A binder at this site had to fit against loops that present leucine, proline, aromatic rings and bare glycine backbone, while also accommodating the acidic and basic side chains nearby. The target was a Bacillota protein annotated for 4-methyl-5(β-hydroxyethyl)-thiazole monophosphate biosynthesis, or possibly one domain of it. All structures and binding effects here were computed, and only experiments could confirm them.

Target sequence: MKKILLLLAEGFEEVEALTTVDYLRRMDIVVDTCSIHGEKKVMGAHRIAVEADKTLAEIDSSKDYDGVVLPGGLPGATNLRDDERVIELVQEFNEEGKIVAAICAAPIVLERAGIIKDKKVTSYPGFEEDLKGSQYLEDLVVQDGNIITARGPAVAVYFALSIVENLVGADKKEELKKDILLNMVEEQICK

Starting minibinder, 65 residues: QPYINLNSSVHRAFQLLKRRRFREARQVLRAMRRVFANSGSPSDRRAFQEFERKFERKEERLAAQ

The predicted pose of the binder on its target:
């Protein structure tokens, strides 16, 4: 069974975090939401609080997980970036070739971790200069090896689909699209 | 009292800058400064100060094009 660690800092983007948790769990991926603070209650950027499954102190190592997910939001993304334990975890996941996924402003965490030099990445528009040494793209979701980045809250469904495909395959990705009615949305837009 | 949100205000300011709507972008920045420059939240203050520096650099670069 695949298992994802999703990090929550005060000021996290609620749509990005919760869409990802919801959709991964639909495909039988275990998701542990993890507060980087001393308590499990974490307030989102738009004042929706959540109760995380764990605190960062409870995380033994990357060993128990197949990937790490970093939601955006401000100050959520900067709180993640500025936490040395978060940086060390991200580096561990990357060194093991495990999924490292960041959306919106959160790719700044990957830059601080030193893992995006010469990598193709994206972010919310306006954060390009924070992603020094990377090959910045304006695609909605960008993957380079084990690193997945995406632009913002409206893209969160495609961010989650990319993670699902990488962990449990294309058949599960297509199952998810149908389960959440995304296939109907895409058909209507294509008309 | 109007609600001002750090995250959405940063996004709005960047979008206005990208469209070269500098006066409107600065109005957003000024509203943010009144709320976040002296916020009791160190995280909000730090994120705002960093954004403010990025805003100034980005505006200058876009205006020079």
């Amino acid at each position: 069974m695949k298992k994802i660690l999703l990090l929550l800092a005060e000021g996290f983007e609620e749509v990005e975090a919760l869409t990802t948790v919801d959709y991964l769990r639909r495909m039988d991926i275990v998701v542990d939401t993890c507060s980087i603070h001393g308590e499990k209650k974490v307030m989102g950027a738009h004042r929706i609080a959540v109760e995380a499954d764990k605190t960062l102190a409870e995380i033994d190592s990357s060993k128990d997980y197949d990937g790490v997910v970093l939601p955006g939001g401000l100050p959520g993304a900067t709180n993640l970036r500025d936490d040395e334990r978060v940086i060390e975890l991200v580096q561990e996941f990357n060194e093991e070739g495990k999924i490292v996924a960041a959306i919106c402003a959160a790719p700044i965490v990957l830059e601080r971790a030193g893992i995006i030099k010469d990598k193709k990445v994206t972010s919310y528009p306006g954060f390009e200069e924070d992603l020094k040494g990377s090959q910045y793209l304006e695609d909605l979701v960008v993957q380079d090896g084990n690193i997945i980045t995406a632009r913002g809250p409206a893209v969160a469904v495609y961010f989650a689909l990319s993670i699902v495909e990488n962990l449990v395959g294309a058949d599960k990705k297509e199952e998810l699209k149908k389960d959440i009615l995304l296939n109907m949305v895409e058909e209507q837009i294509c008309k | 009292q109007p609600y001002i949100n750090l995250n959405s205000s940063v996004h709005r300011a960047f979008q206005l800058l990208k469209r070269r709507r500098f006066r409107e972008a600065r109005q957003v920045l000024r509203a943010m400064r009144r709320v976040f420059a002296n916020s009791g939240s160190p995280s909000d203050r730090r994120a705002f100060q960093e954004f403010e520096r990025k805003f100034e650099r980005k505006e200058e670069r876009l205006a020079a094009q």

The binder began with Y3 and N5, in its opening loop, against target residues A45 to R47. From helix 1, L6, N7 and V10 gathered around target L74, while H11 met target Y124 and F14 met target G126 and F127. Helix 3 covered target P75 and formed salt bridges with target R81, D82, E129 and D130.

The first mutant, H11Q, was predicted to be helpful and became the running best. Glutamine rested against target Y124 just as histidine had, so the local contact did not explain the gain. Elsewhere, binder N5 lost a hydrogen bond to target H46, while binder K58 gained a salt bridge to target E128 that may have contributed.

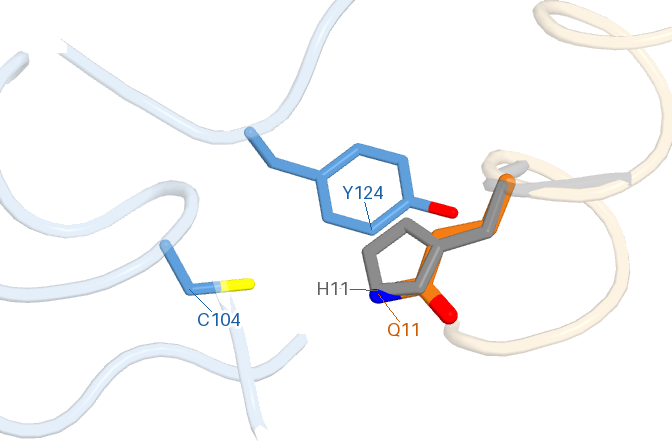
H11Q near target C104 and Y124, with the old side chain in gray, the new one in orange and target residues in blue. The close-ups each come from a single predicted structure, whose polar contacts are dashed; only those that persist from model to model count as bonds in the text.

With K54→R in helix 3, the modelled interface deteriorated, and lysine stayed. Arginine kept the salt bridge to target D130 and also reached target F127. However, binder K58 lost its packing and hydrogen bond with the backbone of target G126, and binder K18 came near the like charge of target R151. The bulkier guanidinium group may have gained its contact at a neighbor's expense.

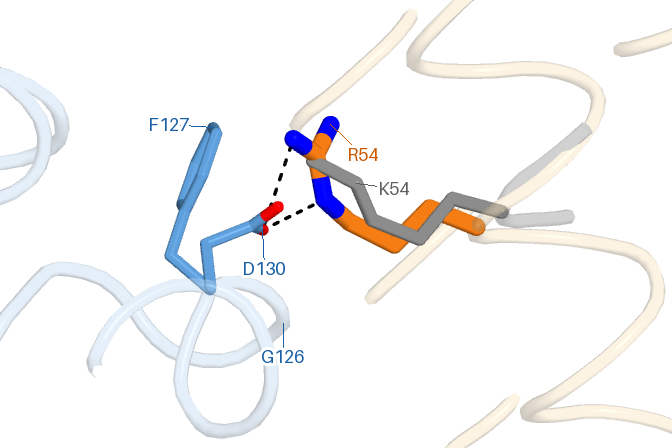
K54→R with target G126, F127 and D130.

N5→S/Q15→M was expected to enhance affinity, and both edits were carried forward. In the opening loop, serine gave up the asparagine's hydrogen bond to the backbone of target A45, but binder Y3 formed one there. In helix 1, methionine settled against target P125, which glutamine had only grazed. A flexible nonpolar side chain suits a proline ring, although neither edit was tested alone.

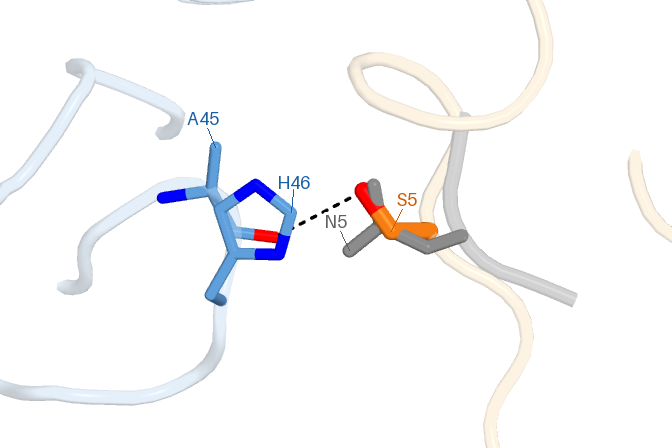
N5→S with target A45 and H46.

L6→F was predicted to be very harmful and was dropped. Leucine had fitted against both L74 and P75 of the target, whereas phenylalanine kept only the former. Binder S43 also lost its packing with target P75, and binder K58 came away from target G126 and E128. Such scattered losses suggested that the larger, rigid ring shifted how the binder sat.

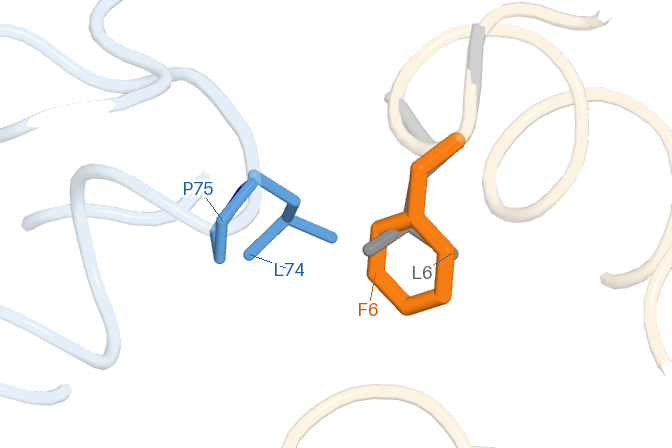
L6→F with target L74 and P75.

The helix 1 mutant N7→P/F14→K was expected to reduce affinity sharply and was discarded. It could not be placed reliably on the target, so only the old contacts offered clues. Asparagine had nestled among target A45, G73 and L74 and hydrogen-bonded to the backbone of the last. Proline cannot donate such a bond, and lysine would put a charge where phenylalanine had met target G126 and F127. Either edit could have been responsible.

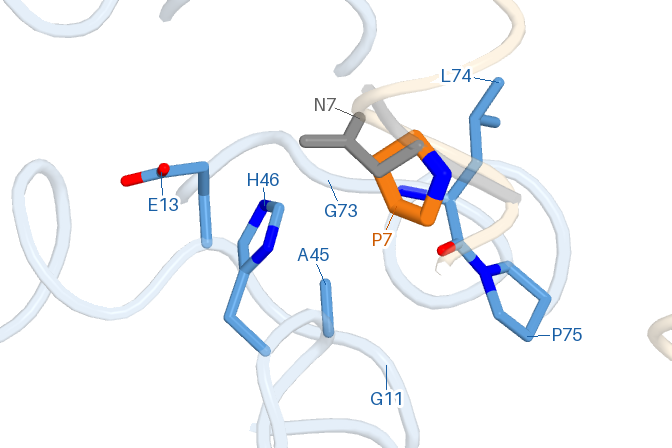
N7→P, laid onto the earlier design's pose, with target residues including A45, H46, G73 and L74.

After L6→Y/V10→W, the modelled interface deteriorated severely, leaving the running best unchanged. Again no dependable binding arrangement emerged. Both original side chains had touched target L74 from successive turns of helix 1, and two large aromatic rings probably overfilled that space.

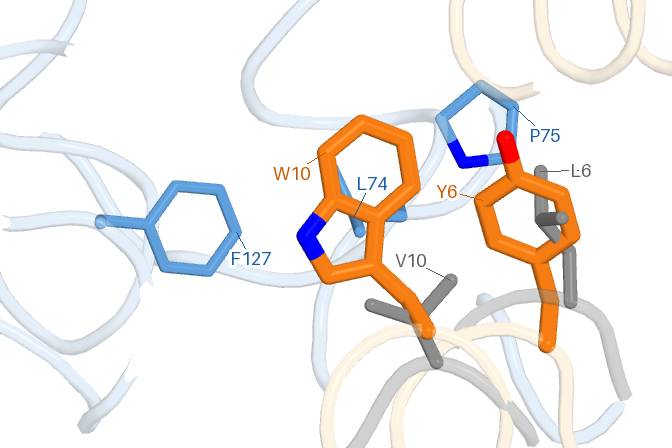
L6→Y/V10→W with target L74, P75 and F127.

F14→N/K58→R was predicted to be harmful and was not kept. The small, polar asparagine only brushed target G126 and no longer reached target F127, and binder M15 lost its hold on target P125. In helix 3, arginine preserved the hydrogen bond to the backbone of target G126, but lost the packing there and the salt bridge to target E128. Both positions gave up contacts, so the cost could not be assigned to one.

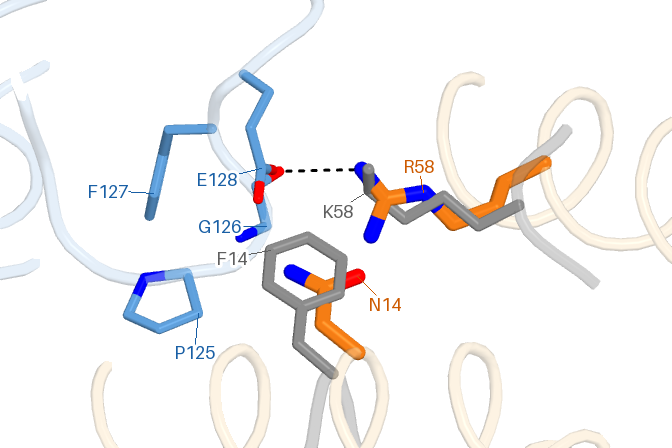
F14→N/K58→R with target P125, G126, F127 and E128.

With Y3→F/K18→R/R53→G, the modelled interface improved, and this mutant became the running best. Lacking the hydroxyl, phenylalanine made no hydrogen bond to target A45, but lay against target H46 as well as R47. In helix 1, arginine formed a salt bridge with target E138 where lysine had had no steady partner, though it also sat near the positive target R151. Binder position 53 made no lasting contact before or after. Binder M15 added packing with target Y124, and binder K54 with target F127 and E129, so the benefit may have had several sources.

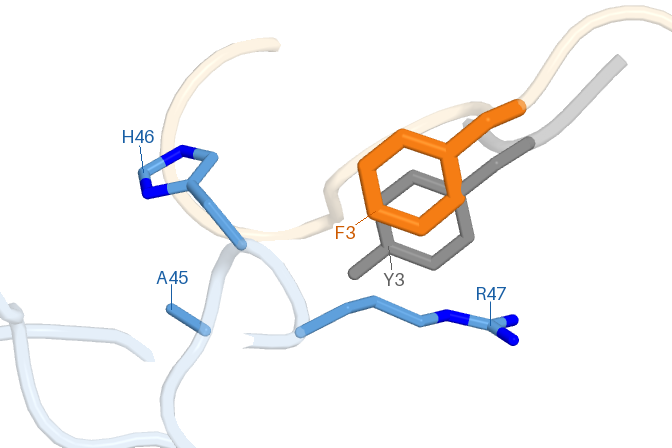
Y3→F with target A45, H46 and R47.

R19→Q/D44→Y/K58→I was predicted to be harmless, but offered no gain and was set aside. In helix 3, tyrosine leaned on target E10 and P75, where aspartate had only skimmed the proline. Isoleucine lost the lysine's salt bridge to target E128, and binder R46 lost its bridge to target D82, while binder position 19 stayed out of steady contact. New packing may have offset the lost charge pairs.

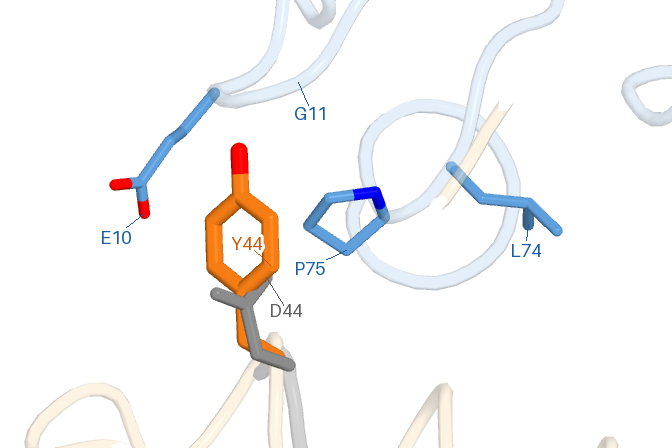
D44→Y with target E10, G11, L74 and P75.

S41→N was expected to leave affinity about the same and was not adopted. Neither of these small polar residues engaged the target consistently from this binder loop.

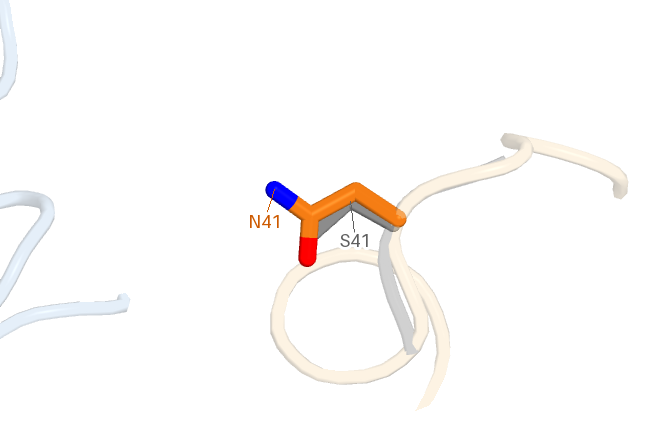
S41→N, with no target residue close enough to draw.

Tried alone, R19→Q was predicted to be harmless, and the running best stood. This helix 1 position had no steady target partner in either form, so its charge appeared dispensable.

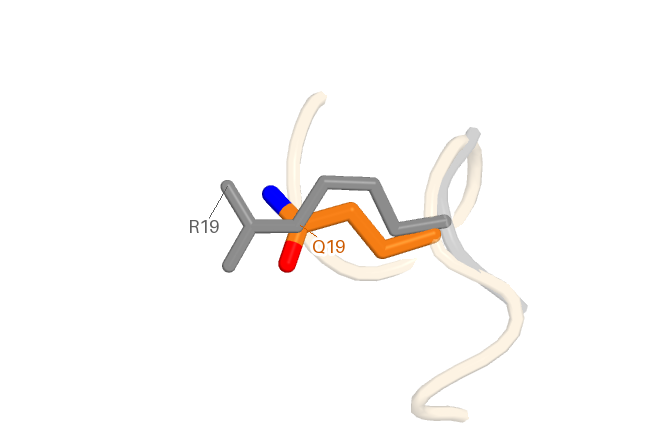
R19→Q, with no target residue near enough to show.

R20→K left the modelled interface essentially unchanged and was not retained. It exchanged one positive side chain for another in a binder loop that made no persistent contact with the target at this position.

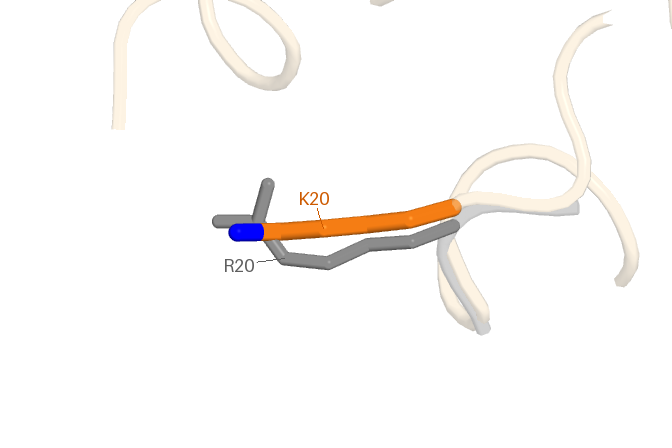
R20→K, with no target residue within drawing range.

For R30→A/A31→R/D44→Y, expected affinity stayed level, and none of the edits was taken forward. The two helix 2 positions had no stable target contacts before or after. Tyrosine again met target E10 and P75, but binder N7 lost packing with target A45, and binder K54 with target F127 and E129. As before, the added aromatic contact came with losses elsewhere.

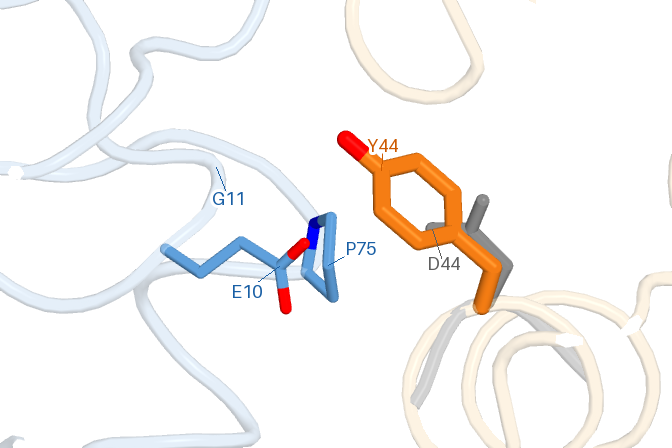
D44→Y with target E10, G11 and P75.

F14→M/E50→F was expected to reduce affinity and was rejected. Methionine kept target G126 but lost target F127. In helix 3, phenylalanine traded the glutamate's salt bridge to target R81 for broad packing against target T78, R81, I108, F127 and D130, while binder R18 switched its salt bridge from target E138 to E128. The new packing apparently did not repay the loss of the ring at binder position 14, the charge pair at position 50, or both.

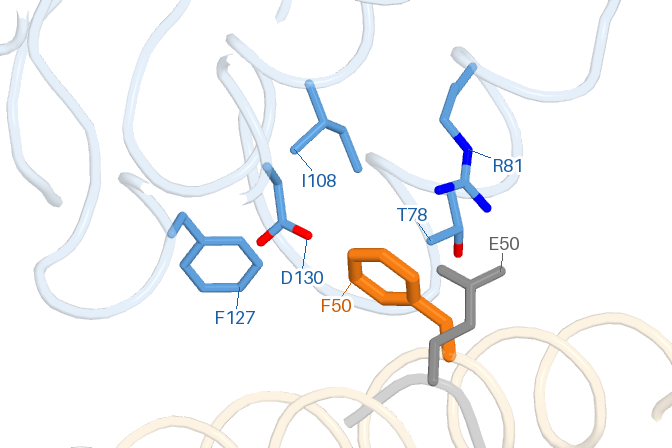
E50→F with target T78, R81, I108, F127 and D130.

S5→I/L6→N/F14→W was predicted to be severely harmful and was discarded, with no trustworthy placement on the target. In the running best, serine had hydrogen-bonded to target H46, which an isoleucine side chain cannot do. Asparagine replaced the nonpolar partner of target L74 and P75 with an amide, and tryptophan may have been too large beside target G126 and F127. These possible causes could not be separated.

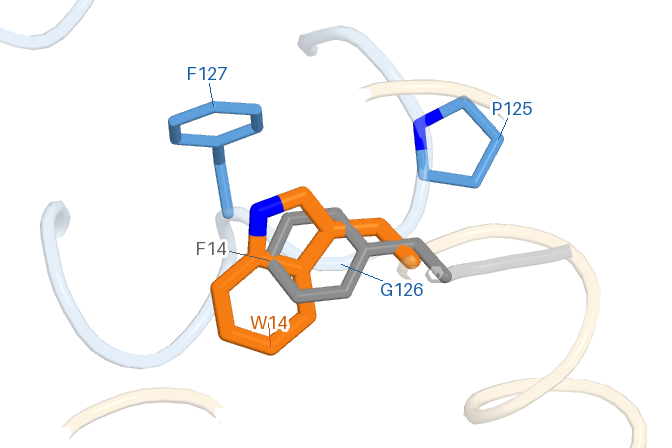
F14→W with target P125, G126 and F127.

The best design overall was the eighth mutant, which carried Y3→F/N5→S/H11→Q/Q15→M/K18→R/R53→G. Its modelled interface was confidently placed and greatly improved over the start.

Final sequence: QPFISLNSSVQRAFMLLRRRRFREARQVLRAMRRVFANSGSPSDRRAFQEFEGKFERKEERLAAQ

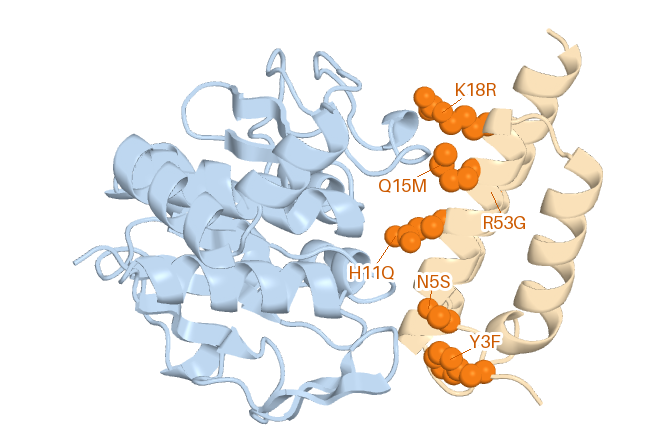
The final complex, with the target in pale blue, the binder in pale orange and side chains that differ from the start as orange spheres.

The predictions favored compact aliphatic side chains around target L74, supplied by binder L6 and V10, with binder N7 bonding to the backbone there. They also favored phenylalanine at binder position 14, against target G126 and F127. Every mutant that replaced it fared worse, though each carried other edits. Binder Q11 and M15 covered target Y124 and P125, and binder F3 and S5 met target H46; among these, only the glutamine's benefit was shown in isolation.

Around that core, the favored design matched charges: binder R18, R46, K54, R57 and K58 paired with target E138, D82, D130, E129 and E128, respectively, and binder E50 with target R81. The predictions argued against aromatic bulk at binder position 6 and arginine at 54 and, less directly, against tryptophan at 10, proline at 7 and phenylalanine at 50. Mutants that changed only positions without target contacts made little difference, and added packing brought no predicted gain in the mutants bearing Y44 or F50, where existing contacts were lost.